Biochemist: This site on the bacterial SsrA-binding protein mixes exposed hydrophobic side chains with lysines, arginines and a strand's polar backbone. How does a binder cover the oily parts while satisfying the polar ones?

The target is: MKKERRKIVTENKKARFNYFIIDEYEAGMVLLGTEVKSLRIGRGHLKDSYARIRKGEVFVHQMHIGPYPFAYHENHEPLRTRKLLLHKHEIKRLIGKINEKGLALIPLRIYFKEGKAKMSLGLAKGKRSYDKRESIRRQDEKRDMERERKGM

The starting 67-residue minibinder is: NDDEDLSQDEIIKLIRELFSSEEDAFEFHIWILERHGELDDDGNIVIPITRSKFYELYEQFLEERNQ

Structural biologist: Nothing here is measured; all structures and outcomes are predicted. Binder helices 1 and 2 gather around target F70, and helix 2 also lies against target K37, R40 and I41. The binder's strands meet the target's strand at I8 through E11. Each round is compared with the parent, the best design so far.

Biochemist: Give me a call on R16→Y: keep, cut, or indifferent?

Structural biologist: Cut; predicted binding worsens. Binder R16, in helix 1, rests against target F70, and with tyrosine there the complex has no reliable arrangement. A rigid ring may fit less easily than arginine's flexible chain.

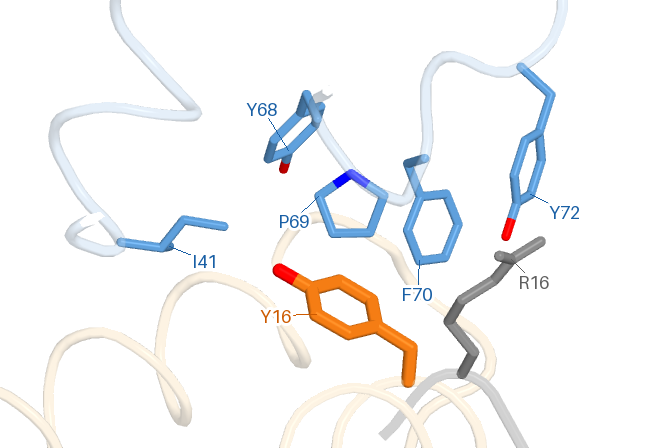
Binder R16→Y, with the old side chain gray, the new one orange, and target residues including Y68, P69 and F70 blue. Only one of the repeated predictions is pictured each time, with dashes for its possible hydrogen bonds; a bond that most other predictions lack is treated as absent in the text.

Biochemist: Is F26→L with E34→W worth synthesizing if I want tighter binding?

Structural biologist: No, it is predicted to bind worse. In the parent's helix 2, F26 touches target K37, R40, I41 and Y68, while E34 forms a salt bridge with target K7. The variant cannot be placed with confidence. Losing either the broad ring or the charge pair could be responsible.

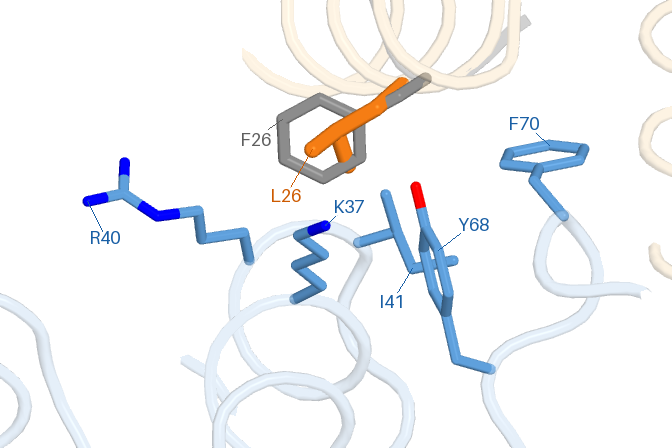
Binder F26→L with target K37, R40, I41 and Y68.

Biochemist: Which better describes D41→Y with G43→Q: stronger than the parent, or weaker?

Structural biologist: Weaker, by prediction. Binder loop residue D41 only grazes target K13, but G43, in strand 2, hydrogen-bonds through its backbone to target T10 and the backbone of E11. The variant's docking is uncertain. Glycine may allow a backbone shape that glutamine resists, though the tyrosine could also contribute.

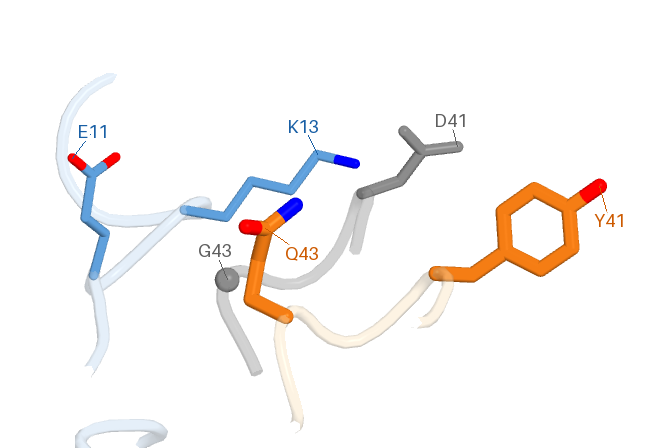
Binder D41→Y and G43→Q with target E11 and K13.

Biochemist: Evaluate L39→F: better binder, worse, or equivalent?

Structural biologist: Equivalent, as modelled. In binder strand 1, leucine lies against target I8 and E11. Phenylalanine retains only I8, while binder N44 gains a hydrogen bond to target T10. The changes may offset each other, and the parent keeps leucine.

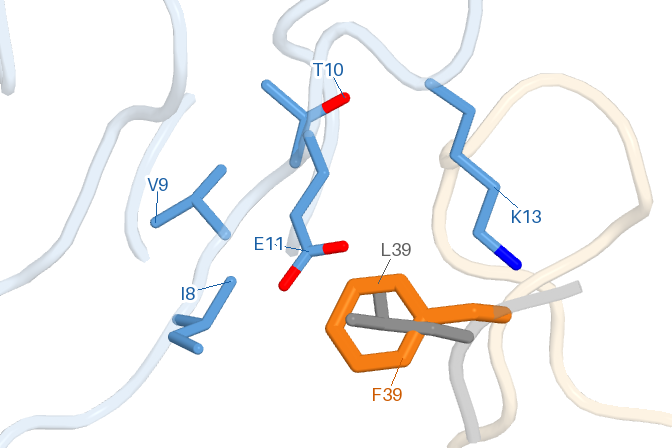
Binder L39→F with target I8, V9, T10 and E11.

Biochemist: Will R16→E let the binder engage the target more strongly?

Structural biologist: No, less strongly, the prediction says. Arginine leans on target F70, whereas the glutamate variant finds no convincing placement. Since tyrosine also fares worse, I infer that arginine's reach or positive charge suits this spot.

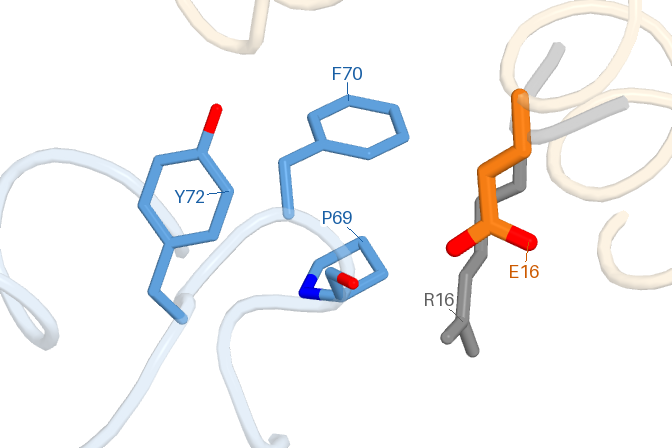
Binder R16→E with target P69, F70 and Y72.

Biochemist: What is your call on L33→I together with I45→M?

Structural biologist: Keep; predicted binding improves greatly, and this becomes the parent. Binder position 33, in helix 2, still touches target I41, and position 45, in strand 2, still touches target V9 and G42. Binder I30 actually loses contact with target I41, so the contacts alone do not explain the gain. Isoleucine's branching or methionine's flexibility may give a closer fit, but neither replacement can be credited separately.

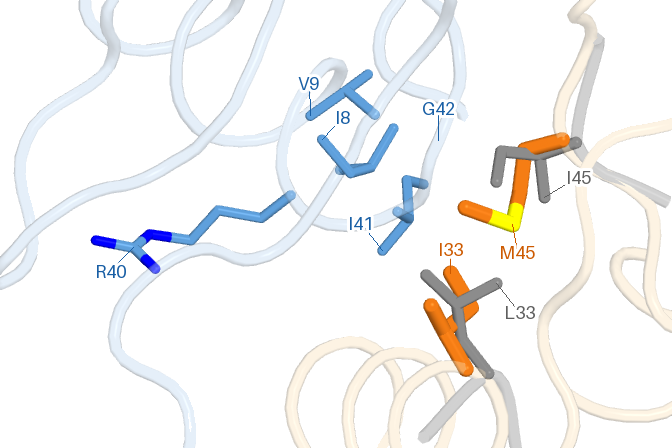
Binder L33→I and I45→M with target V9, I41 and G42.

Biochemist: Would I12→V with I33→Y be worth making for tighter binding?

Structural biologist: No, it is expected to bind far worse. In binder helix 1, I12 reaches target P69 and F70; the shorter valine reaches only P69. Binder Y33 keeps target I41, spreads onto K7, R40 and G42, and makes hydrogen bonds with K7 and the backbone of I8. Binder E22 also picks up target Y72. Added contacts evidently need not help: the ring may crowd the interface, or uncovering F70 may be costly.

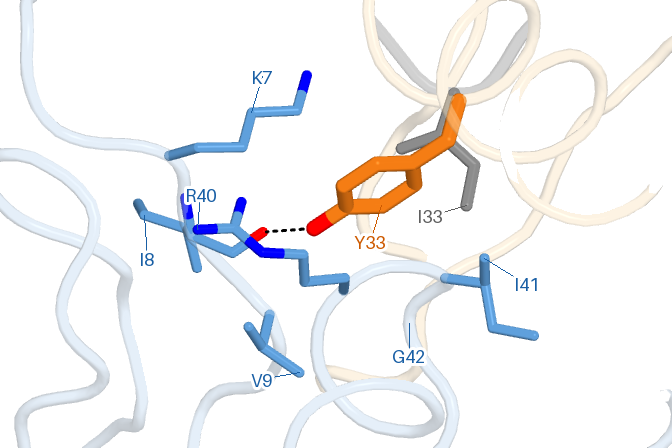
Binder I33→Y with target K7, I8, R40, I41 and G42.

Biochemist: On the present parent, is L39→F stronger or weaker?

Structural biologist: Far weaker in the prediction. The ring keeps target I8 and exchanges E11 for V9, while binder M45 loses V9. Phenylalanine and methionine may compete for the same space. A replacement that is neutral on one parent can be damaging on another.

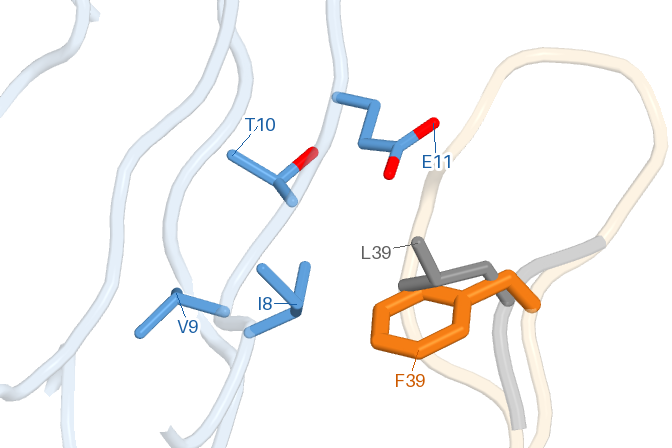
Binder L39→F with the target strand from I8 to E11.

Biochemist: How do you rate F26→M: better, worse, or equivalent?

Structural biologist: Equivalent in computed binding, so F26 stays. Methionine preserves contact with target K37, I41 and Y68 and trades R40 for F70. Binder R16 and E22 come away from F70, and binder M45 from target V9. A long hydrophobic chain can apparently substitute for the ring, and losing the M45 contact with V9 is not always costly.

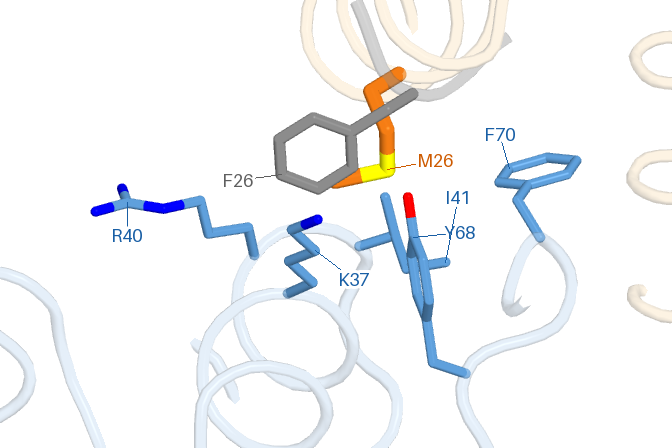
Binder F26→M with target K37, R40, I41, Y68 and F70.

Biochemist: Will K53→E make the binder hold on more strongly?

Structural biologist: No, it is predicted to hold about as strongly. Position 53 is in binder helix 3, where neither side chain makes lasting contact with the target. That probably explains why reversing the charge matters little. The parent is unchanged.

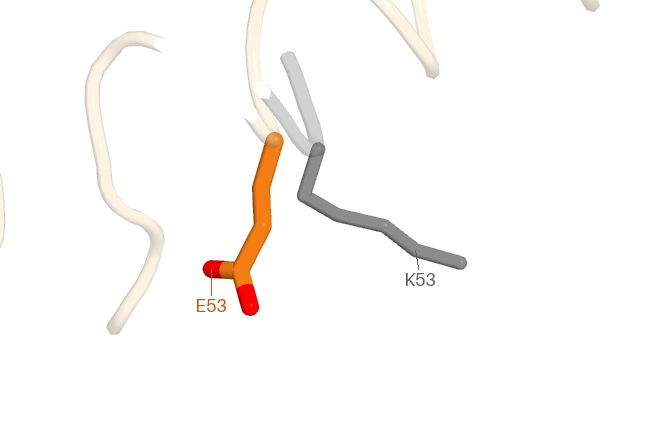
Binder K53→E, with no target residue near enough to be drawn.

Biochemist: And D42→S: keep, cut, or indifferent?

Structural biologist: Indifferent; modelled binding is flat. Aspartate and serine in this binder loop both merely brush target E11 and K13, so the negative charge seems to contribute little. D42 remains.

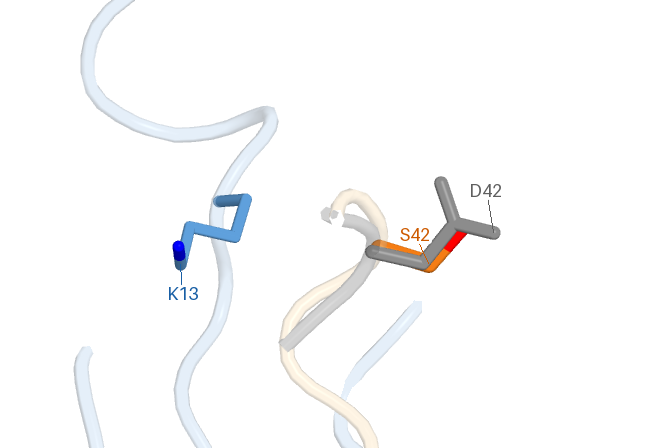
Binder D42→S with target K13.

Biochemist: Is L39→H with N44→Q worth synthesizing for higher affinity?

Structural biologist: No, the expected affinity is lower. Histidine still touches target I8 and hydrogen-bonds to the backbone of I8 and V9, but gives up E11. In binder strand 2, glutamine stays against target H45 without asparagine's hydrogen bond. Binder M45 also loses target V9. The new polar bonds may not repay the cost of shedding water, or glutamine may be too long to align its amide.

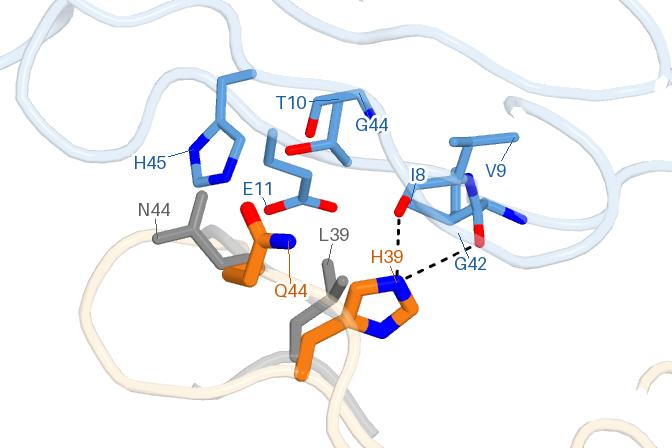
Binder L39→H and N44→Q with target I8, V9, E11 and H45.

Biochemist: Does I12→Y with I15→K give a stronger binder than the parent, or a weaker one?

Structural biologist: A much weaker one, as predicted. Both helix 1 isoleucines of the parent cover target F70, and I12 also meets target P69. No trustworthy binding geometry emerges for the variant. Extra bulk, a charge beside the target's ring, or both could spoil that hydrophobic cover.

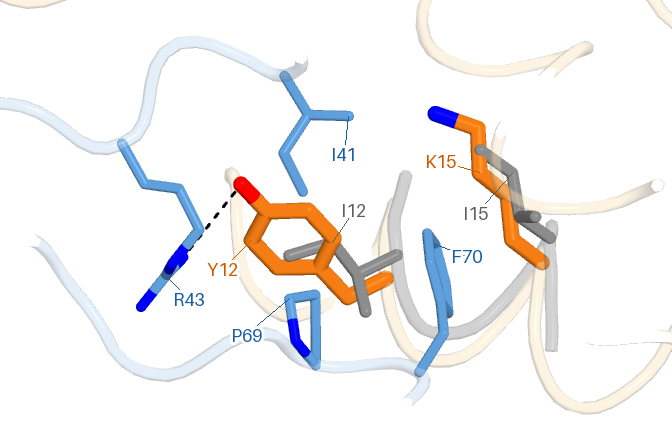
Binder I12→Y and I15→K with target I41, R43, P69 and F70.

Biochemist: Evaluate F26→Q with I33→N: better, worse, or equivalent?

Structural biologist: A worse binder, computationally. Binder Q26 hydrogen-bonds to target Y68 and the backbone of K37, but of phenylalanine's packing partners it retains only Y68. Binder N33 stays against target I41 and bonds to its backbone. Amides already bond well with water, so these interactions probably compensate poorly for the lost hydrophobic burial.

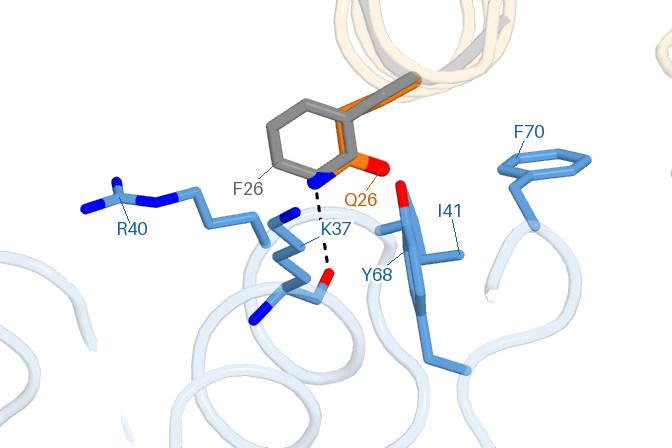
Binder F26→Q with target K37, R40, I41 and Y68.

Biochemist: Will Q8→M let the binder engage more strongly?

Structural biologist: Yes, predicted binding is stronger, and M8 joins the parent. In binder helix 1, glutamine skims target I41 and R43, and methionine skims only I41. Such light contact does not explain the gain, although a nonpolar chain may be more comfortable near I41.

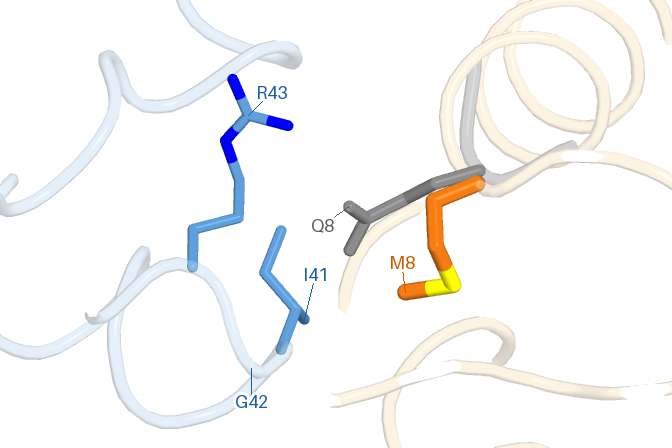
Binder Q8→M with target I41, G42 and R43.

Biochemist: Give me a call on I30→M.

Structural biologist: Cut; computed binding worsens. Both side chains reach from binder helix 2 to target R40. Elsewhere, binder L39 gains target T10, while binder R16 loses its packing against target P69. That suggests a small shift across the interface, though the cause is unclear.

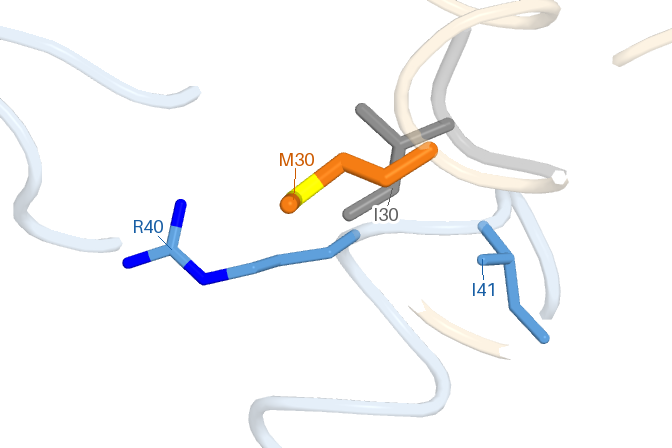
Binder I30→M with target R40 and I41.

Biochemist: Which design comes out best overall?

Structural biologist: The one carrying Q8→M, L33→I and I45→M. It is predicted to bind far better than the starting design, with a confidently modelled interface.

Its sequence is: NDDEDLSMDEIIKLIRELFSSEEDAFEFHIWIIERHGELDDDGNMVIPITRSKFYELYEQFLEERNQ

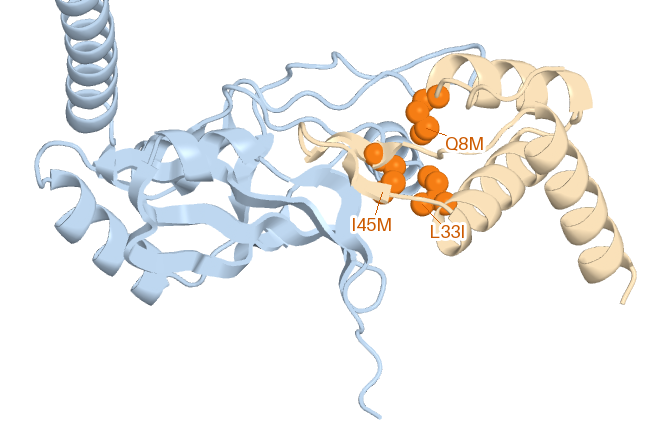
The whole final complex, with the target pale blue, the binder pale orange, and binder M8, I33 and M45 as orange spheres.

Biochemist: So what does this target want from a binder?

Structural biologist: The predictions favor hydrophobic cover over target F70 and I41. Binder I12, I15, A25 and H29 surround F70, along with R16, which in the best design also hydrogen-bonds to the backbone of target P69. Binder position 26 suits a large nonpolar side chain, either phenylalanine or methionine. Isoleucine at 33 and methionine at 45 are favored as a pair, with methionine at 8 and isoleucine at 30.

Around that core, the best design retains salt bridges from binder E22 to target K37 and from binder E34 to target K7. Binder L39 lies on target I8 and E11, binder G43 supplies backbone hydrogen bonds to target T10 and E11, and binder N44 bonds to target H45.

The predictions argue against tyrosine or glutamate at binder position 16, methionine at 30, and phenylalanine at 39 once I33 and M45 are present. They also discourage polar or charged replacements in the hydrophobic core and disturbing E34, G43 or N44, though that evidence comes from paired replacements. Changing the charge at binder 42 or 53 brings no predicted benefit, and extra hydrogen bonds are no reason to sacrifice nonpolar fit.